A nanobody against a helical phasin surface

A glycine set within a helix is the most distinctive residue of this site: lacking a side chain, it leaves room on a surface otherwise built of leucines, alanines and polar or charged groups. The target was a phasin family protein from Hyphomicrobiales, possibly one domain of it, and the binder was a nanobody. All structures and binding effects described here were computed, and experiments would be needed to confirm them.

Target: MAYGKLSENGLKTAIDQTKEAIQRGHDLLKTVAEKPTTKGLELVAASTPLLIEKLEQDLAKLEKALEKKSKA

Starting nanobody: QVQLQESGGGLVQPGGSLRLSCAASGSISNIDLMGWYRQVPGKERELVATIHDNGRTNFADSARGRFTISRGNAKNTVYLQMNNLKPEDTAVYYCWSIIDLYTWEDTWGQGTQVTVSS

The predicted pose of the binder on its target:
Amino acid sequence: MAYGKLSENGLKTAIDQTKEAIQRGHDLLKTVAEKPTTKGLELVAASTPLLIEKLEQDLAKLEKALEKKSKA
Amino acid sequence: QVQLQESGGGLVQPGGSLRLSCAASGSISNIDLMGWYRQVPGKERELVATIHDNGRTNFADSARGRFTISRGNAKNTVYLQMNNLKPEDTAVYYCWSIIDLYTWEDTWGQGTQVTVSS
């Protein structure tokens, strides 16, 4: 997505959605840690930190775009 | 909607090889994680291997050293190369993907039968 095309409200919404997605990834990790007998979820948990990292990179770009838009 | 289609299953002798393919189609924007599960009738599905869009891979212990996983040039196709196949590898193999990282929604293919028997 070209973040520079979003309005200020659009950027705020995308930031909130990205933060919620990051929290869902952390909740998955917590669920797996509390119930380690769930077959198959261990490999999903092993991949989850990399997916959270990608979301955190998206969040950083969105926050930079919002900062630029509010200075304009 | 993303759809996954497997191919390449079949009957093979012990020690043989098969290559499974999975193609993603539909409303594809960016598929970050794809992989393979397998299921023996009467048992739960188990993860076999995953691959990220950056090429990083993970394998279940039963697959490590015998199977490899790769993505096609467009990153919407995944391949599972299975070598030195054993009767215990007999299962339905399902392609799997995270299709929306923001909701953590995933999807499954229809499955392809792999049978290892002499």

Residues are numbered sequentially along each chain, without an antibody numbering scheme. The glycine is the target's Gly25. Each candidate was made from, and compared with, the best design so far, called the template.

1. W104L replaced a CDR3 tryptophan that lay against the target's Arg24, Gly25, Thr48 and Leu51 and hydrogen-bonded to the backbone of Ala21. Relative to the template, it sharply lowered predicted affinity. The candidate could not be placed reliably on the target. Leucine has neither the indole NH nor the broad, flat face that probably suits the space over Gly25.

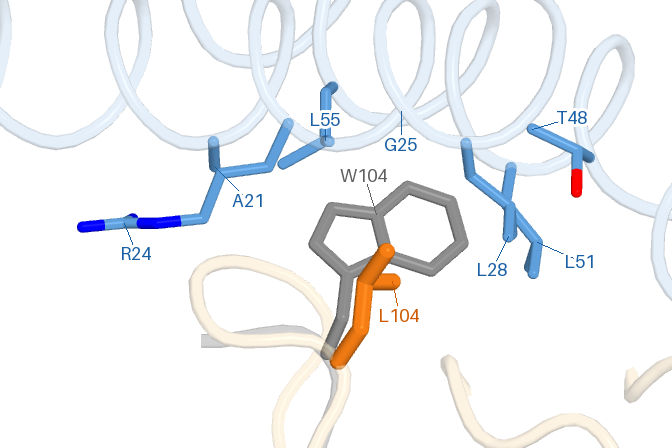
W104L laid onto the template's pose near target Ala21, Arg24, Gly25 and Leu51, with the old side chain gray, the new one orange and target residues blue. Only one of the repeated predictions is pictured each time, with dashes for its possible hydrogen bonds; the description keeps to bonds found in a majority of the models.

2. I28V in CDR1 and D106N in CDR3 changed residues that had no persistent contact with the target. The candidate's computed affinity seemed about the same as the template's. Neither new side chain engaged the target, which probably explains the indifference, and the pair was not kept.

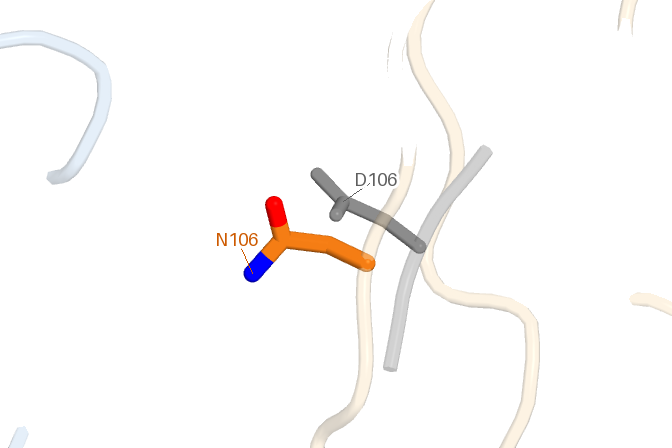
D106N, with no target residue close enough to be drawn.

3. L101F altered a CDR3 leucine that rested against the target's Leu51 and Leu55. In this nanobody, it greatly reduced predicted binding. No dependable model of the complex emerged. Phenylalanine is just as much a hydrophobic residue, so the trouble may have been fitting a larger, rigid ring against those leucines.

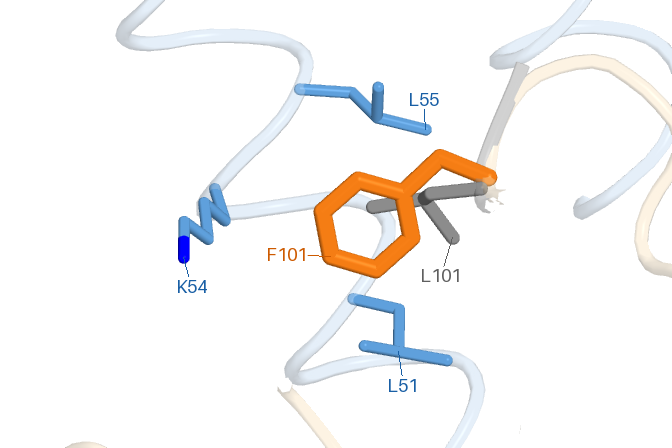
L101F beside target Leu51, Lys54 and Leu55.

4. D32Q replaced a CDR1 aspartate that contacted the target's Leu51 and Lys54 and formed a salt bridge with the lysine. The modelled nanobody may well bind much as before. Gln32 only grazed those residues, and the binder's Asp53 also lost its salt bridge to Lys54. Such exposed ion pairs may be worth little, since water competes for them. The template stayed unchanged.

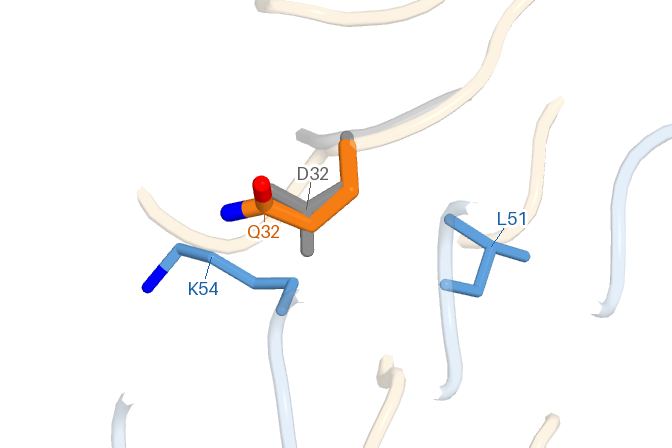
D32Q beside target Leu51 and Lys54.

5. D32H put an imidazole in place of the same aspartate, again removing the charge paired with the target's Lys54. With it installed, the candidate was predicted to be a roughly equivalent binder. His32 leaned on Lys54 without a salt bridge, another sign that this position did not need an acid. It was not adopted.

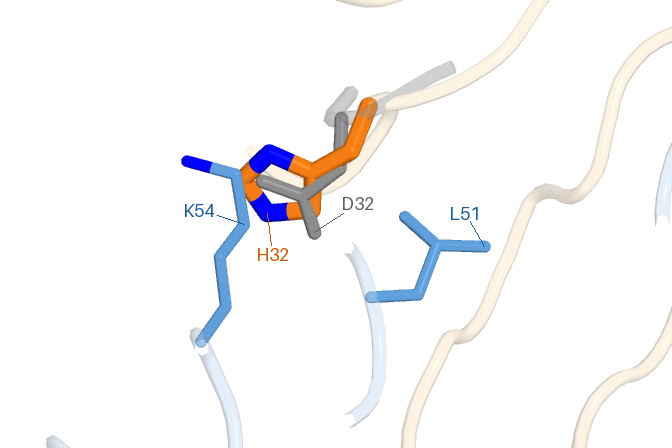
D32H beside target Leu51 and Lys54.

6. L101T and Y102W changed neighbours in CDR3. Leu101 had contacted the target's Leu51 and Leu55, while Tyr102 touched Thr18, Ala21 and Leu55, hydrogen-bonded to Asp58 and made a backbone hydrogen bond with Arg24. Against the template, the pair lowered computed affinity drastically. The binding arrangement became uncertain. Threonine offers less hydrophobic surface and tryptophan may have been too bulky, but their effects could not be separated.

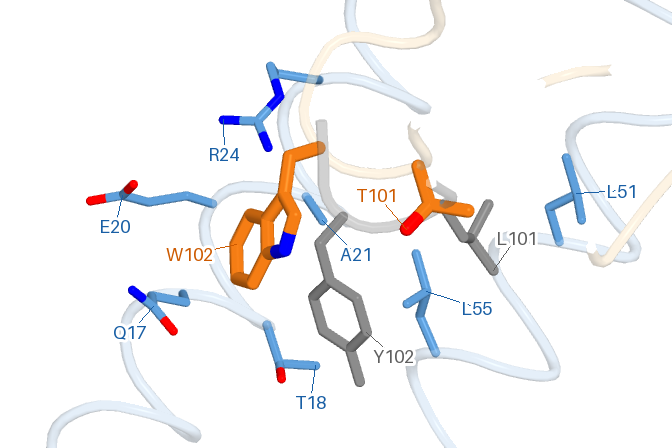
L101T and Y102W near target Thr18, Ala21, Arg24, Leu51 and Leu55.

7. D32Q, at the aspartate facing the target's Lys54, was combined with W104E, at the tryptophan covering Gly25. This candidate's predicted affinity appeared far lower than the template's. It had no trustworthy placement. Since D32Q alone had been neutral, W104E was the likely cause: glutamate gives up the ring and brings a charge to a largely nonpolar patch, which the nearby Arg24 apparently could not offset.

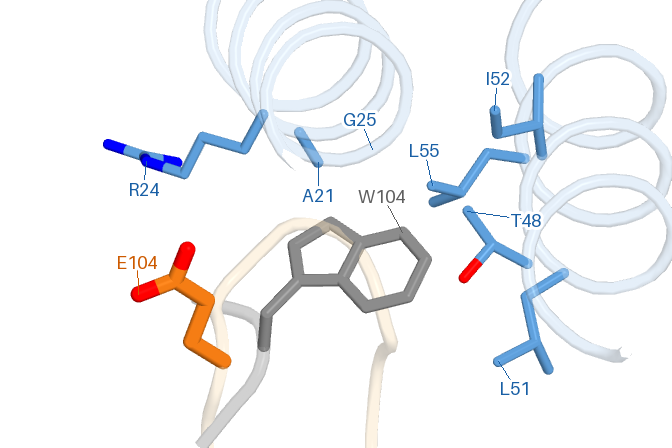
W104E laid onto the template's pose near target Ala21, Arg24, Gly25, Thr48 and Leu51.

8. L101N exchanged the leucine lying against the target's Leu51 and Leu55 for an amide of similar size. It cut modelled binding severely. Again the complex could not be modelled with confidence. Asparagine would find no hydrogen-bond partner in leucine side chains. Together with L101F, this suggested that the position needed both nonpolar character and the proper shape.

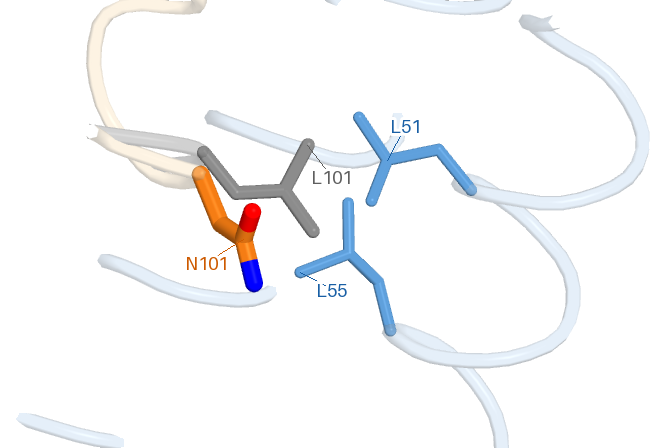
L101N beside target Leu51 and Leu55.

9. R56G removed a CDR2 arginine that lay along the target's Leu50, and Y102H replaced the tyrosine that reached Thr18, Ala21, Arg24, Leu55 and Asp58. With both, the nanobody was expected to bind more avidly. Gly56 made no lasting contact, whereas His102 hydrogen-bonded to Thr18 and Asp58 and nestled against them and Leu55. In the rest of the loop, Leu101 gained contact with Lys54, Trp104 settled against Ala21, and Thr103 now made the backbone hydrogen bond with Arg24. The binder's Asp53 lost its salt bridge to Lys54. The smaller ring may have let CDR3 seat better, although neither replacement was tested alone. This candidate became the template.

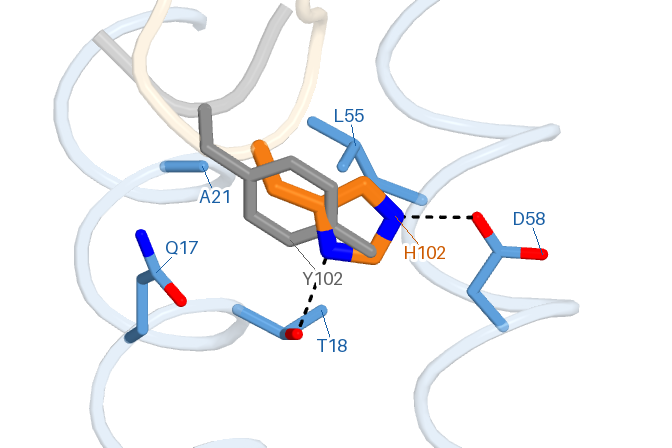
Y102H among target Gln17, Thr18, Ala21, Leu55 and Asp58.

10. T50I changed a CDR2 threonine that only brushed the target's Leu43 and Ser47. With it installed, the candidate was predicted to be an inferior binder. Ile50 made the same marginal contacts, so the added hydrophobic bulk found no new purchase. The contacts did not explain the decline.

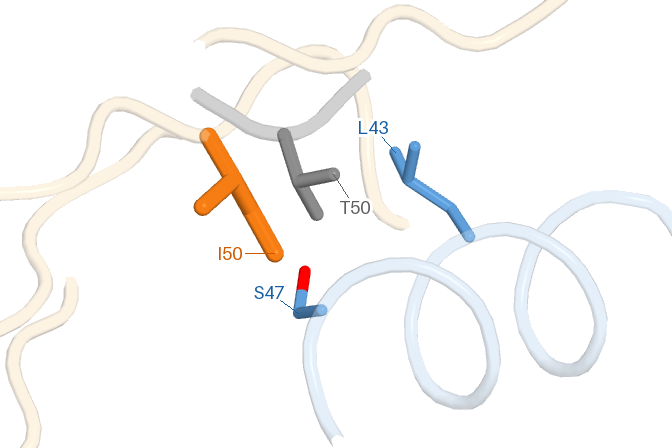
T50I beside target Leu43 and Ser47.

11. D32Q was tried on the new template, where Asp32 touched the target's Lys54 without forming a salt bridge. From this baseline, it raised predicted affinity. Gln32 kept the contact with Lys54, and the binder's Trp104 additionally reached Leu28. With no ion pair left to lose, a neutral side chain may have allowed a small, favourable shift of the interface, which could explain why the same replacement had been neutral earlier. It was carried forward.

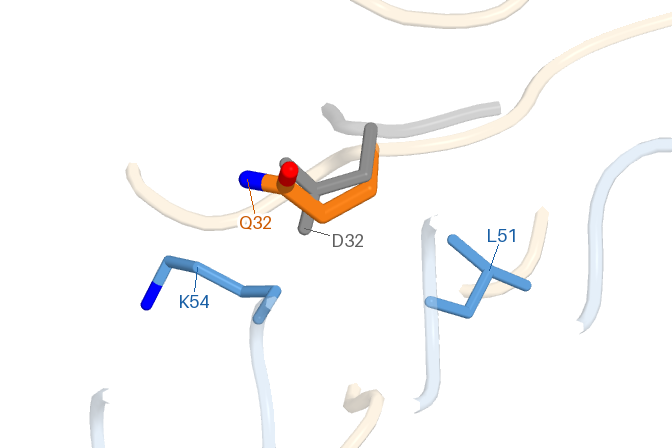
D32Q beside target Leu51 and Lys54.

12. W104G removed the side chain that now spanned the target's Ala21, Arg24, Gly25, Leu28, Thr48 and Leu51 and hydrogen-bonded to the Ala21 backbone. The candidate's computed affinity seemed much lower than the template's. No convincing complex was obtained. Glycine presumably left that whole patch uncovered, and like leucine and glutamate it could not stand in for the indole.

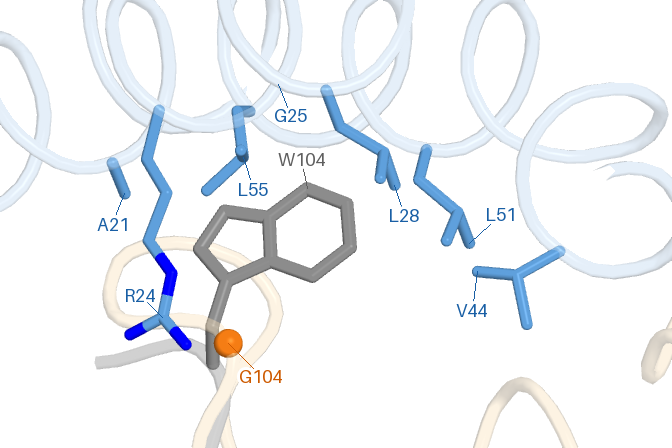
W104G laid onto the template's pose near target Ala21, Arg24, Gly25, Leu28 and Leu51.

13. L33V shortened a CDR1 leucine in contact with the target's Ser47 and Leu51, while N54T changed a CDR2 asparagine that just skimmed Leu50. Together they strongly reduced predicted binding. The nanobody's position was left unresolved. Valine may have fallen short of the helix, but an effect of Thr54 on the shape of CDR2 could not be excluded.

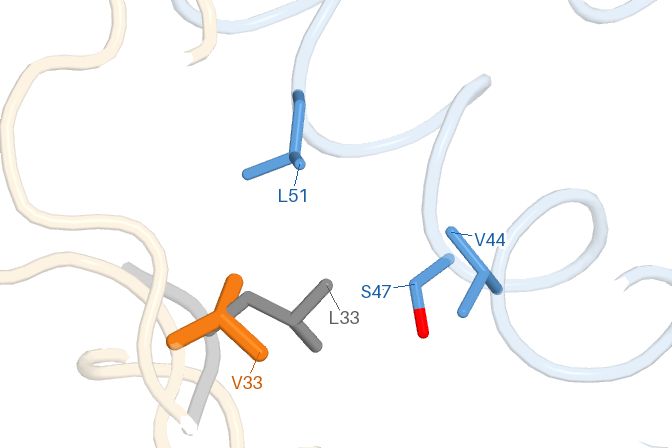
L33V beside target Val44, Ser47 and Leu51.

14. H102A and T103I altered adjacent CDR3 residues. His102 had hydrogen-bonded to the target's Thr18 and Asp58 and contacted Leu55, and Thr103 had touched Gln17 and made a backbone hydrogen bond with Arg24. The modelled nanobody may well bind far less avidly with this pair. Its placement was unreliable. Alanine cannot make the histidine's side-chain hydrogen bonds, and isoleucine might have disturbed the loop, so either could have been responsible.

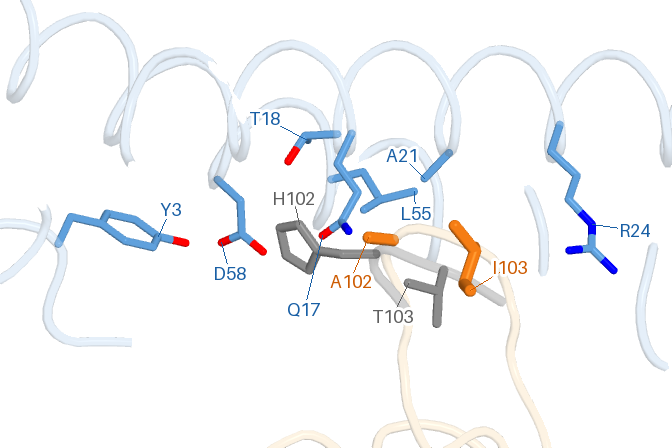
H102A and T103I laid onto the template's pose near target Gln17, Thr18, Arg24, Leu55 and Asp58.

15. L33F enlarged the leucine that rested on the target's Ser47 and Leu51. With it installed, the candidate was predicted to be a much poorer binder. It yielded no credible bound structure. The ring probably crowded the helix. With the earlier valine result, confounded though that was, this pointed to a space that suited leucine closely.

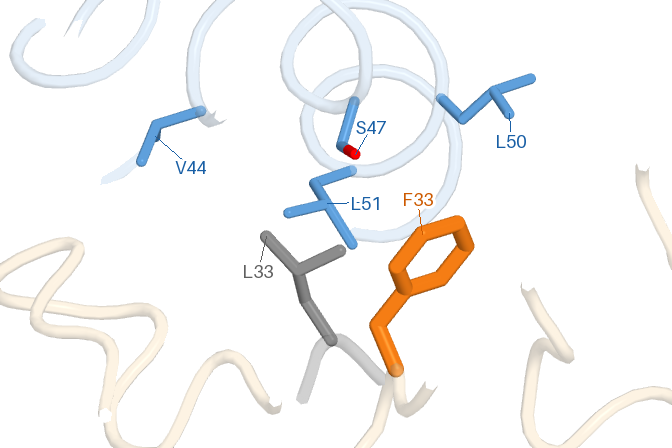
L33F beside target Val44, Ser47, Leu50 and Leu51.

16. T57A trimmed a CDR2 threonine that had no persistent target contact. Relative to the template, it raised computed affinity. Ala57 did not engage the target either, so the contacts offered no explanation, though an indirect effect on the loop was possible. The replacement was kept.

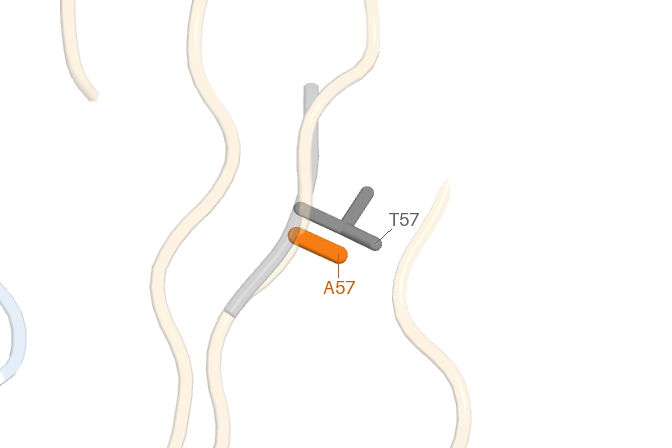
T57A, with no target residue close enough to be drawn.

The best design carried D32Q, R56G, T57A and Y102H. It was predicted to bind far better than the starting nanobody, with moderate confidence in the modelled interface.

Final nanobody: QVQLQESGGGLVQPGGSLRLSCAASGSISNIQLMGWYRQVPGKERELVATIHDNGGANFADSARGRFTISRGNAKNTVYLQMNNLKPEDTAVYYCWSIIDLHTWEDTWGQGTQVTVSS

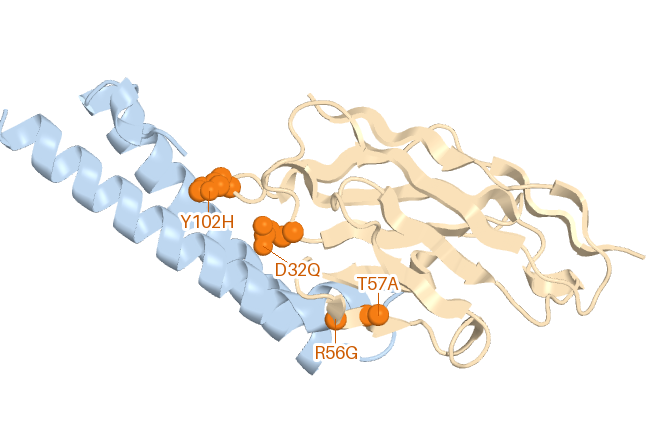
The whole final complex, with the target pale blue, the binder pale orange and side chains that differ from the start as orange spheres.

The predictions favoured an interface carried by CDR3. Its Trp104 laid a broad ring over the target's Gly25, among Ala21, Arg24, Leu28 and Leu51, and hydrogen-bonded to the Ala21 backbone. Leu101 supplied a medium-sized aliphatic side chain against Leu51, Lys54 and Leu55. At 102, the favoured designs had a compact polar ring, histidine, linking Thr18 and Asp58, with Thr103 beside it making a backbone hydrogen bond to Arg24. Outside CDR3, Leu33 ended up against the target's Val44 and Ser47, while the binder's Leu47, Thr50, His52, Asn58 and Trp96 covered the stretch from Gly40 to Leu50, mostly without being tested.

Salt bridges to the target's Lys54 appeared dispensable, and neutral glutamine was preferred at 32 once the one there had gone. The predictions argued against smaller or acidic residues at 104, phenylalanine at 33 or 101, a polar residue at 101, and isoleucine at 50.